The target is a peptidoglycan-binding protein from Streptomyces.

Target sequence: MVNDSLMPGVPSPPPRQVGSPAPDVPDSPLPEIPGTGVLRQGDSGHGVYELQVRLLQVPNVYDGGAIDGRYGTELRAAVARFQEWYGIRGDETGVYGDNTRHALMLRTK

Starting nanobody, numbered sequentially along the chain: AVQLQASGGGFVQPGGSLRLSCAASGFTSSTSIMGWFRQAPGKEREFVSSIFLSTGQANYADSVKGRFTISRDNSKNTVYLQMNSLRAEDTATYYCAKFVFLSSLPLKIYWGQGTQVTVSS

The two are predicted to dock like this:
């Protein structure tokens, strides 16, 4: 694997088993988020909401995390931990790319 | 039709309490999160709290931990936000939201109309 693991320590627990309300339009849901978007620290919007609500379904990855639609440092760390604990490769550490999205969609509803 | 009806706002003095309710109708999804958000004039909408309807697991923004409690009554499709020790900075319009997960489809987010909470002496 070319990518470095975000958490070089051993993830002890074996892992066994997603509008800031819409940019800002209090009553209007938003436009469809583009399908190929890579999400990273500094991003905001519907895609970040989806990431957050899905990561909350994965045990111990984003415990206590806010669903605020903002990709901050806590969300970046959670994405990196998900990537490390589930062996996800091909995306930059802490960046929600296509490989990480695919893996997350498979493990969440 | 899908609807989220928020209620329970009002005027209260600092240190007081209010309980907000959000009743959901028209939903058939079995997996979802409901939550509360708030927006004060001139500020961005901010996350307050959320709860998984299946497990009851709750999350809170740091600014409300220890003062607000989210809870659910799945038999009534309703979530509640008990707000204690209210402060002037809690003044905002409070919105409930429901995050609906569909297998291979994008997340769907539904917003309620909002209920005003005003904390002032």
């Amino acid at each position: 694997m070319v990518n470095d693991s975000l958490m070089p320590g051993v993830p002890s627990p074996p892992p066994r088993q997603v509008g800031s309300p819409a940019p800002d339009v209090p009553d209007s849901p938003l436009p469809e988020i583009p399908g190929t978007g890579v999400l990273r620290q500094g991003d905001s919007g519907h895609g970040v909401y989806e990431l957050q609500v899905r990561l909350l379904q994965v045990p111990n990855v984003y415990d206590g995390g806010a669903i605020d639609g903002r990709y901050g440092t806590e969300l970046r760390a959670a994405v990196a931990r998900f990537q490390e604990w589930y062996g996800i490769r091909g995306d930059e550490t802490g960046v929600y790319g296509d490989n990480t999205r695919h893996a997350l969609m498979l493990r969440t509803k | 039709a899908v609807q989220l009806q928020a209620s329970g706002g009002g005027f209260v003095q600092p240190g007081g309490s209010l309980r907000l309710s959000c009743a959901a109708s028209g939903f058939t999804s079995s997996t979802s999160i409901m939550g509360w958000f708030r927006q004060a004039p001139g500020k961005e909408r901010e996350f307050v709290s959320s709860i998984f309807l299946s497990t009851g697991q709750a999350n809170y923004a740091d600014s409300v931990k220890g003062r607000f409690t989210i809870s659910r009554d799945n038999s009534k499709n309703t979530v509640y936000l008990q707000m204690n020790s209210l402060r002037a900075e809690d003044t905002a319009t409070y919105y409930c939201a429901k995050f609906v997960f569909l297998s291979s489809l994008p997340l769907k987010i539904y917003w309620g109309q909002g209920t005003q909470v005003t904390v002032s002496s």

All structures and changes in binding described here are computed predictions, and none is a laboratory measurement.

## Mutant 1: position 50

Swapping in aspartate in place of the binder's Ser50 is predicted to leave a far weaker binder. This CDR2 serine only grazes the target's Ile67, and with aspartate no reliable pose emerges. A likely reason is that a charged group is costly to strip of water beside a hydrophobic side chain. The starting sequence remains the working design, the one each new mutant is built on and compared with.

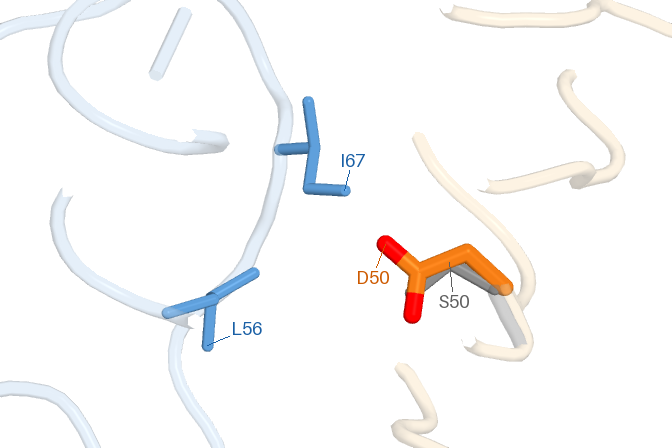
Aspartate (orange) in place of Ser50 (gray), laid onto the earlier pose, with the target's Leu56 and Ile67 (blue). Each close-up shows one of several predicted models, with close polar atoms joined by dashes; the discussion ignores those that don't recur across predictions.

## Mutant 2: position 105

With histidine in place of Leu105, in CDR3, predicted affinity is about level. Neither side chain keeps a steady contact with the target. The pose shifts and the binder's Phe101 comes to rest against the target's Glu50, with no evident net benefit. The working design keeps leucine.

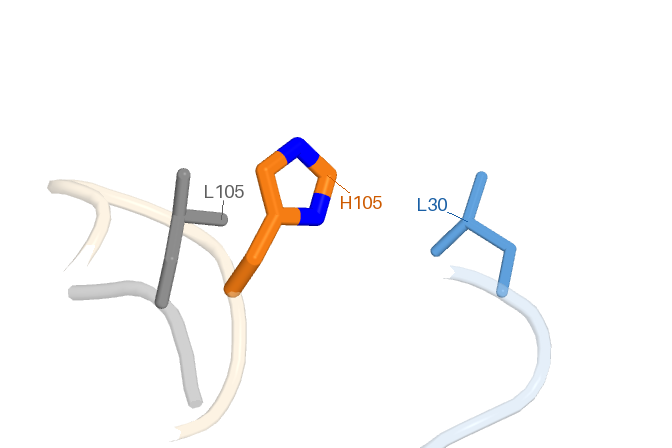
Histidine in place of Leu105, with the old binder laid onto the new pose and the target's Leu30 drawn.

## Mutant 3: position 105

The binder is next modified with lysine in place of Leu105, and its computed affinity holds roughly steady. The pose moves, and lysine just brushes the target's Arg54, where leucine has no lasting partner. Together with the histidine result, this suggests that the position contributes little to the interface. Leucine stays.

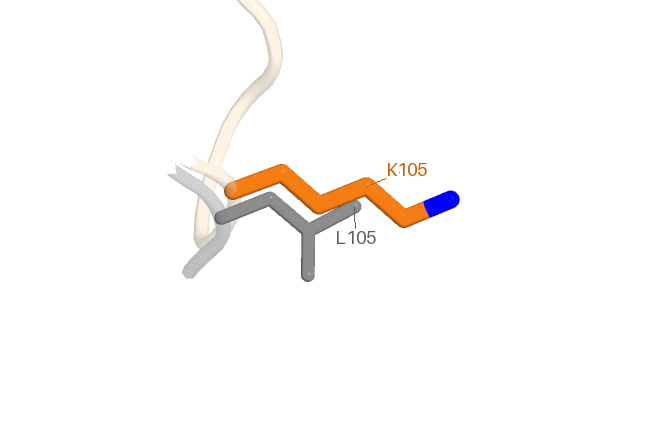
Lysine in place of Leu105, with no target residue close enough to be drawn.

## Mutant 4: position 107

Putting alanine in place of Leu107 is expected to weaken binding greatly. This CDR3 leucine lies against Tyr49, Glu50 and Val53 on a target helix, and its backbone hydrogen-bonds to the target's His46. The mutant cannot be placed with confidence. Alanine has the same backbone groups, so the loss probably comes from a methyl group being too small to cover the helix surface. Leu107 is retained.

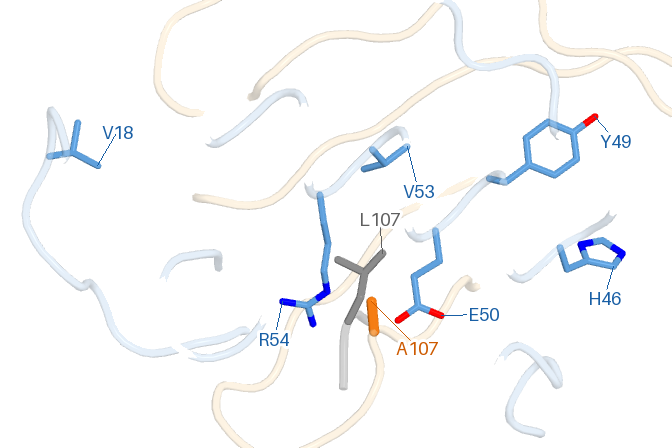
Alanine in place of Leu107, near target residues including His46, Tyr49, Glu50 and Val53.

## Mutant 5: position 52

For tyrosine in place of Phe52, in CDR2, predicted affinity is down. The phenylalanine ring rests on the target's Leu56 and Gln57, whereas the mutant has no dependable pose. The only chemical difference is a hydroxyl, which may lack room or a hydrogen-bond partner here. The working design keeps phenylalanine.

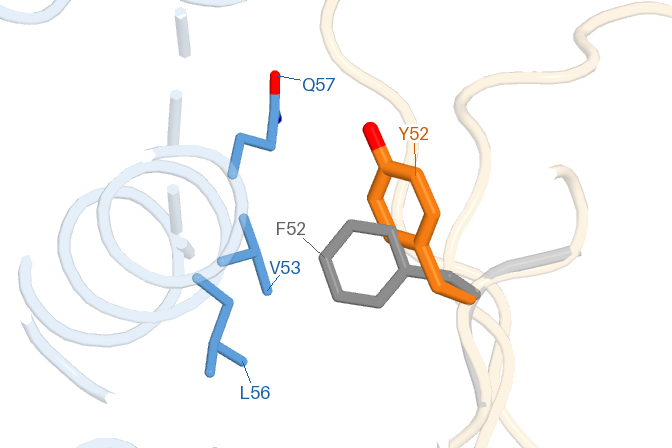
Tyrosine in place of Phe52, laid onto the earlier pose, with the target's Val53, Leu56 and Gln57.

## Mutant 6: position 99

When the binder carries methionine in place of Phe99, its modelled affinity falls sharply. This CDR3 ring spans the target's helical Tyr49 and Val53 and its loop residue Ile67. With methionine, the binder's placement becomes uncertain. Methionine is also hydrophobic, so the patch seems to need the breadth and rigidity of the ring as well. Phe99 stays.

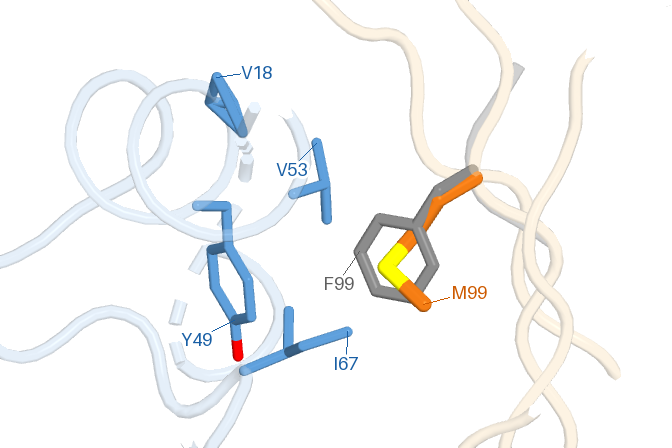
Methionine in place of Phe99, laid onto the earlier pose, with the target's Val18, Tyr49, Val53 and Ile67.

## Mutant 7: position 59

Swapping in serine in place of Asn59 gives a stronger binder in the prediction. The CDR2 asparagine sits against the target's Gly64 and hydrogen-bonds to its backbone. In a shifted pose, serine keeps these interactions and also bonds to the backbone of the target's Gly65. Glycines leave their main chain accessible, and a short hydroxyl side chain may let the binder approach this loop more closely. Ser59 enters the working design.

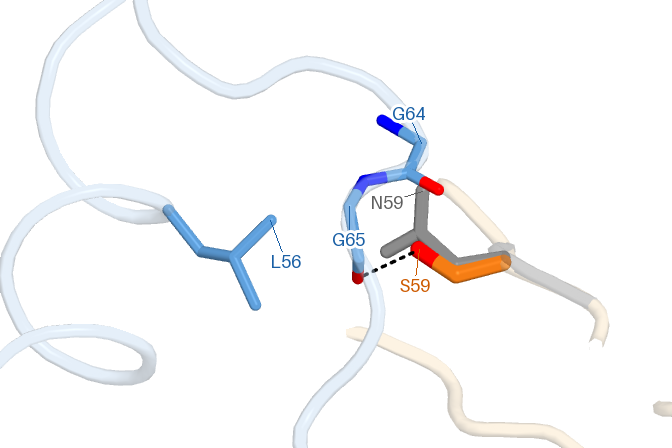
Serine in place of Asn59, with the old binder laid onto the new pose beside the target's Leu56, Gly64 and Gly65.

## Mutant 8: position 31

With asparagine in place of Thr31, in CDR1, predicted affinity is up. In the working design threonine makes only glancing contact with the target's Lys109, and asparagine does the same. The pose shifts, but the contacts do not explain the gain. Asn31 is carried forward alongside Ser59.

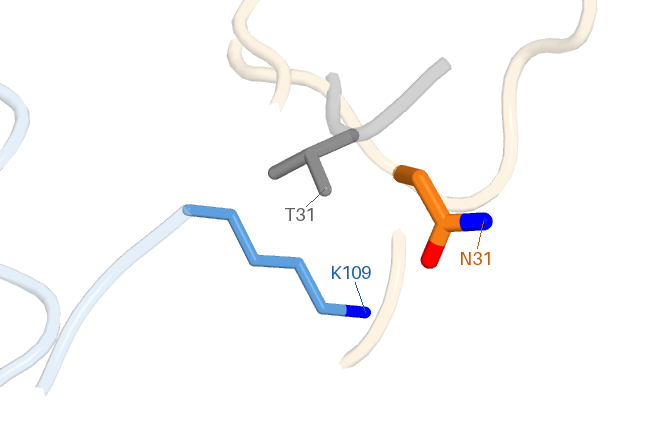
Asparagine in place of Thr31, with the old binder laid onto the new pose beside the target's Lys109.

## Mutant 9: position 102

The binder now receives aspartate in place of Leu102, and its computed affinity rises. Both versions of this CDR3 residue merely skim the target's Lys109, although the pose changes. A negative side chain may suit the neighbourhood of a lysine better than a hydrophobic one, but no salt bridge appears to confirm that reading. Asp102 joins the working design.

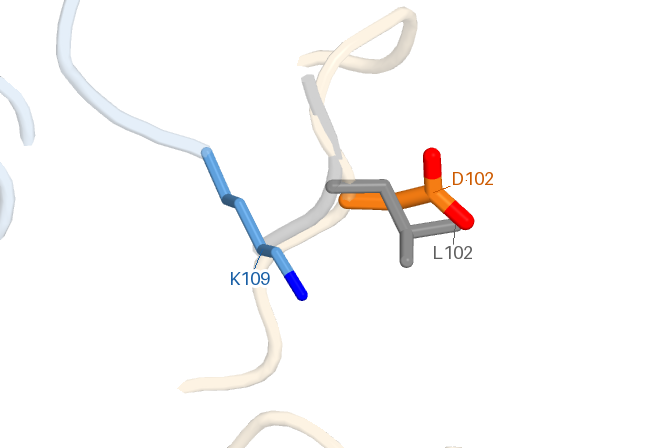
Aspartate in place of Leu102, with the target's Lys109.

## Mutant 10: position 99

Introducing leucine in place of Phe99 is predicted to leave a weaker binder. Phenylalanine presses against the target's Tyr49, Val53 and Ile67, while leucine scarcely reaches them. As with methionine, a smaller nonaromatic side chain appears unable to fill the space between helix and loop. Phenylalanine is kept.

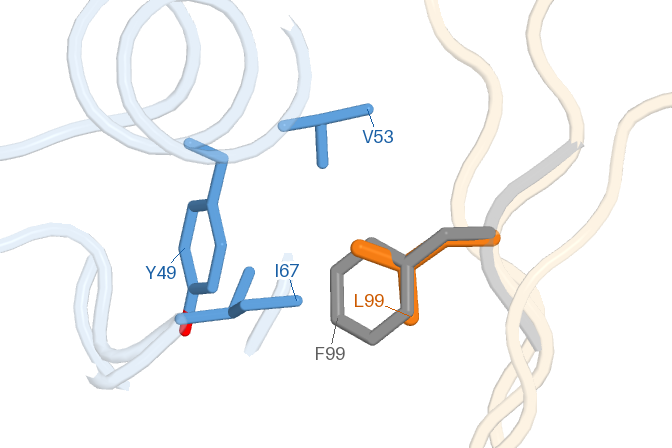
Leucine in place of Phe99, with the old binder laid onto the new pose beside the target's Tyr49, Val53 and Ile67.

## Mutant 11: position 99

For tyrosine in place of Phe99, modelled affinity is far lower. The pose shifts, and the ring still meets the target's Tyr49 and Ile67 but loses Val53. The added hydroxyl probably fits poorly in this nonpolar patch. Taken with methionine and leucine, the result suggests that both the shape and the nonpolar character of phenylalanine matter. The working design is unchanged.

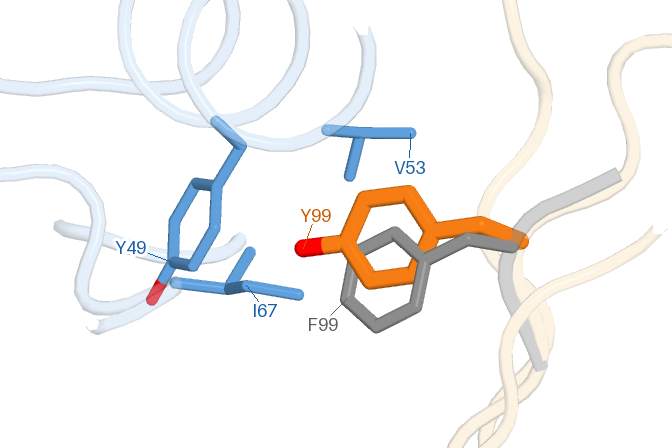
Tyrosine in place of Phe99, with the old binder laid onto the new pose beside the target's Tyr49, Val53 and Ile67.

## Mutant 12: position 106

When CDR3 is modified with tyrosine in place of Pro106, predicted affinity falls. Proline lightly touches the target's Glu50, while tyrosine, in an altered pose, lies against the target's Pro34. Elsewhere, the binder's Phe101 gains contact with the target's Arg54, and the binder's Ser103 loses the target's Lys109. Proline restricts the backbone, so it may hold a loop shape that is worth more than the new contacts. Pro106 stays.

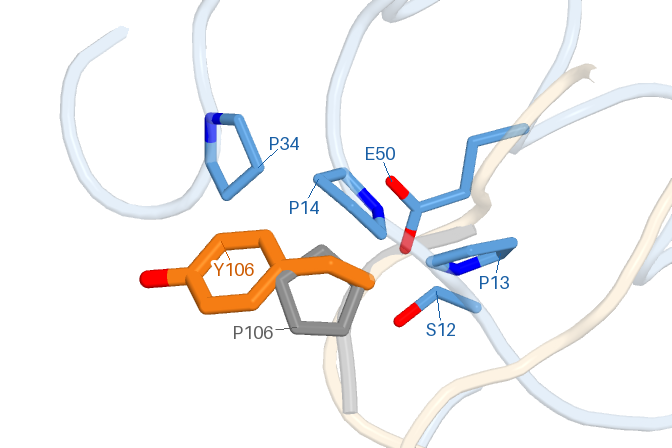
Tyrosine in place of Pro106, with the old binder laid onto the new pose near target residues including Pro34 and Glu50.

## Mutant 13: position 33

Swapping in methionine in place of Ile33 is expected to make a much weaker binder. The CDR1 isoleucine contacts the target's Val53 and Ile67. Methionine keeps these and reaches the target's Leu56 too, so the contacts alone do not account for the loss. The pose does shift, and perhaps the longer, more flexible chain disturbs a fit suited to a compact, branched one. Ile33 is retained.

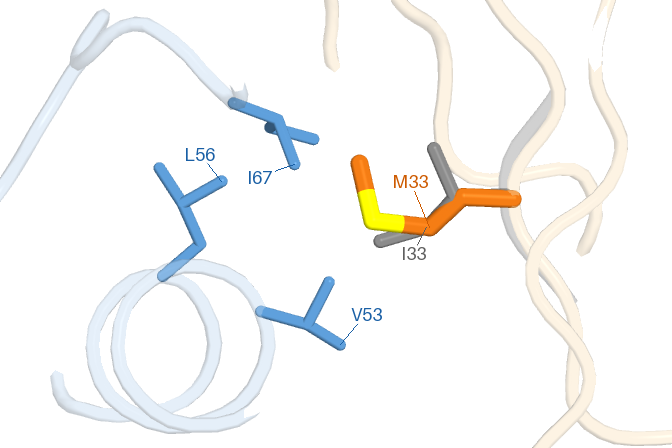
Methionine in place of Ile33, with the old binder laid onto the new pose beside the target's Val53, Leu56 and Ile67.

## Mutant 14: position 101

With serine in place of Phe101, in CDR3, computed affinity is down. The ring covers the target's Val53, Gln57 and Lys109. Serine instead hydrogen-bonds to the backbone of that lysine, and in the shifted pose the binder's Asp102 gains a backbone hydrogen bond to the target's Arg54. Such bonds compete with water and apparently do not repay the lost nonpolar packing. Phe101 stays.

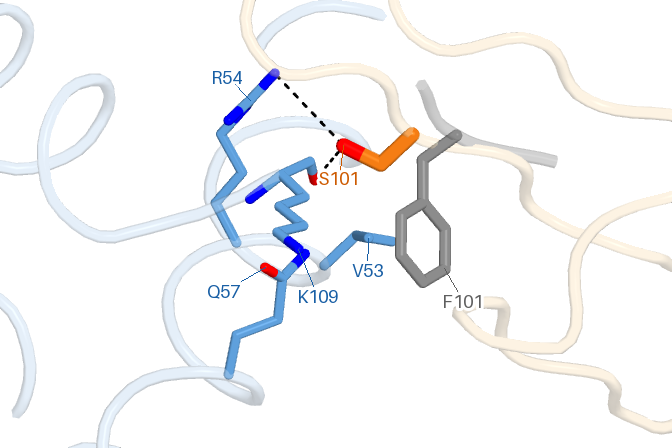
Serine in place of Phe101, with the target's Val53, Arg54, Gln57 and Lys109.

## Mutant 15: position 57

The binder takes arginine in place of its own Gln57, in CDR2, and predicted affinity stays about the same. Glutamine only grazes the target's Leu56, whereas arginine hydrogen-bonds to that residue's backbone as the pose adjusts. The cost of ordering a long, charged side chain may offset the bond. The substitution is not carried forward.

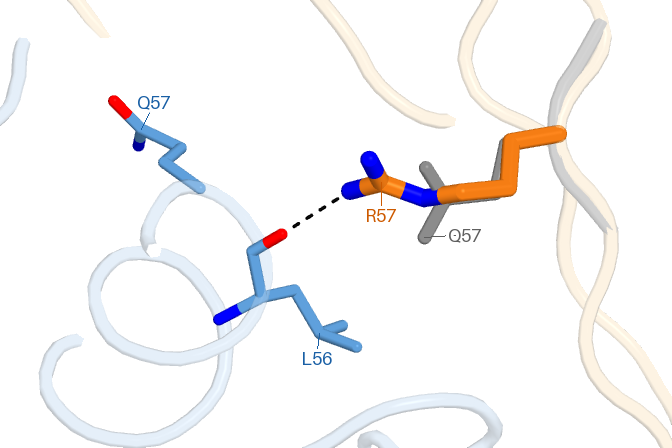
Arginine in place of the binder's Gln57, with the old binder laid onto the new pose beside the target's Leu56 and Gln57.

## Mutant 16: position 109

Putting serine in place of the binder's Ile109 is predicted to weaken binding severely. This CDR3 isoleucine nestles against the target's His46 and Tyr49, and the mutant yields no trustworthy pose. A small polar side chain presumably cannot supply the nonpolar surface on which those rings rest. Ile109 is kept.

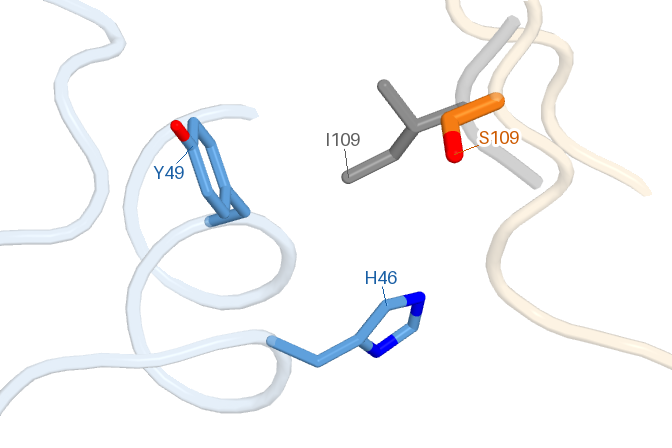
Serine in place of Ile109, laid onto the earlier pose, with the target's His46 and Tyr49.

## The highest-ranked design

The best design of the series carries serine in place of Asn59, asparagine in place of Thr31 and aspartate in place of Leu102. It is predicted to bind far better than the starting design, and its interface is modelled with confidence.

Final sequence: AVQLQASGGGFVQPGGSLRLSCAASGFTSSNSIMGWFRQAPGKEREFVSSIFLSTGQASYADSVKGRFTISRDNSKNTVYLQMNSLRAEDTATYYCAKFVFDSSLPLKIYWGQGTQVTVSS

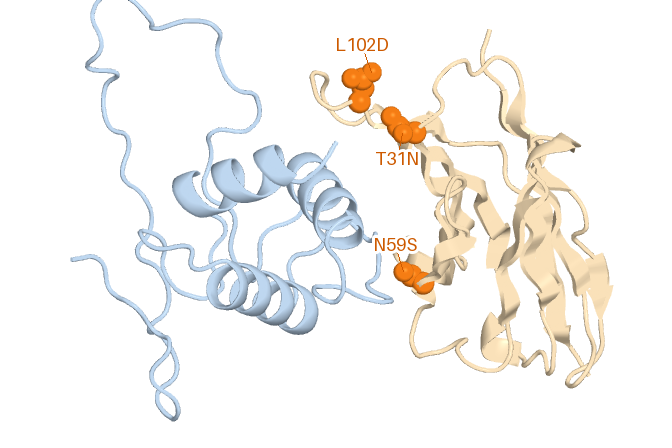
The whole final complex, with the target pale blue, the binder pale orange and the side chains that differ from the start as orange spheres.

## What this target wants from a binder

The predictions favor closely fitted hydrophobic side chains over the target's Tyr49, Val53 and Ile67 and the neighbouring helix surface. On the binder, these are phenylalanine at 52, 99 and 101, isoleucine at 33 and 109, and leucine at 107. The framework also takes part, although no mutant tests it. Its Phe37 and Phe47 lie against the target loop around Ile67, and its Glu44 and Arg45 engage the target's Arg70 through a salt bridge and a backbone hydrogen bond, respectively.

Around that core, the predictions favor polar binder residues: serine at 59 against the backbone of the target's Gly64 and Gly65, and asparagine at 31 and aspartate at 102 near the target's Lys109, where the reasons are less clear. Binder positions 57 and 105 tolerate the substitutions tried without gaining from them.

The predictions argue against aspartate at binder position 50, small side chains at 101, 107 and 109, an added ring hydroxyl at 52 or 99, and tyrosine in place of Pro106. Even hydrophobic exchanges at 33 and 99 lower predicted affinity, so the core appears to demand a close match in shape as well as chemistry.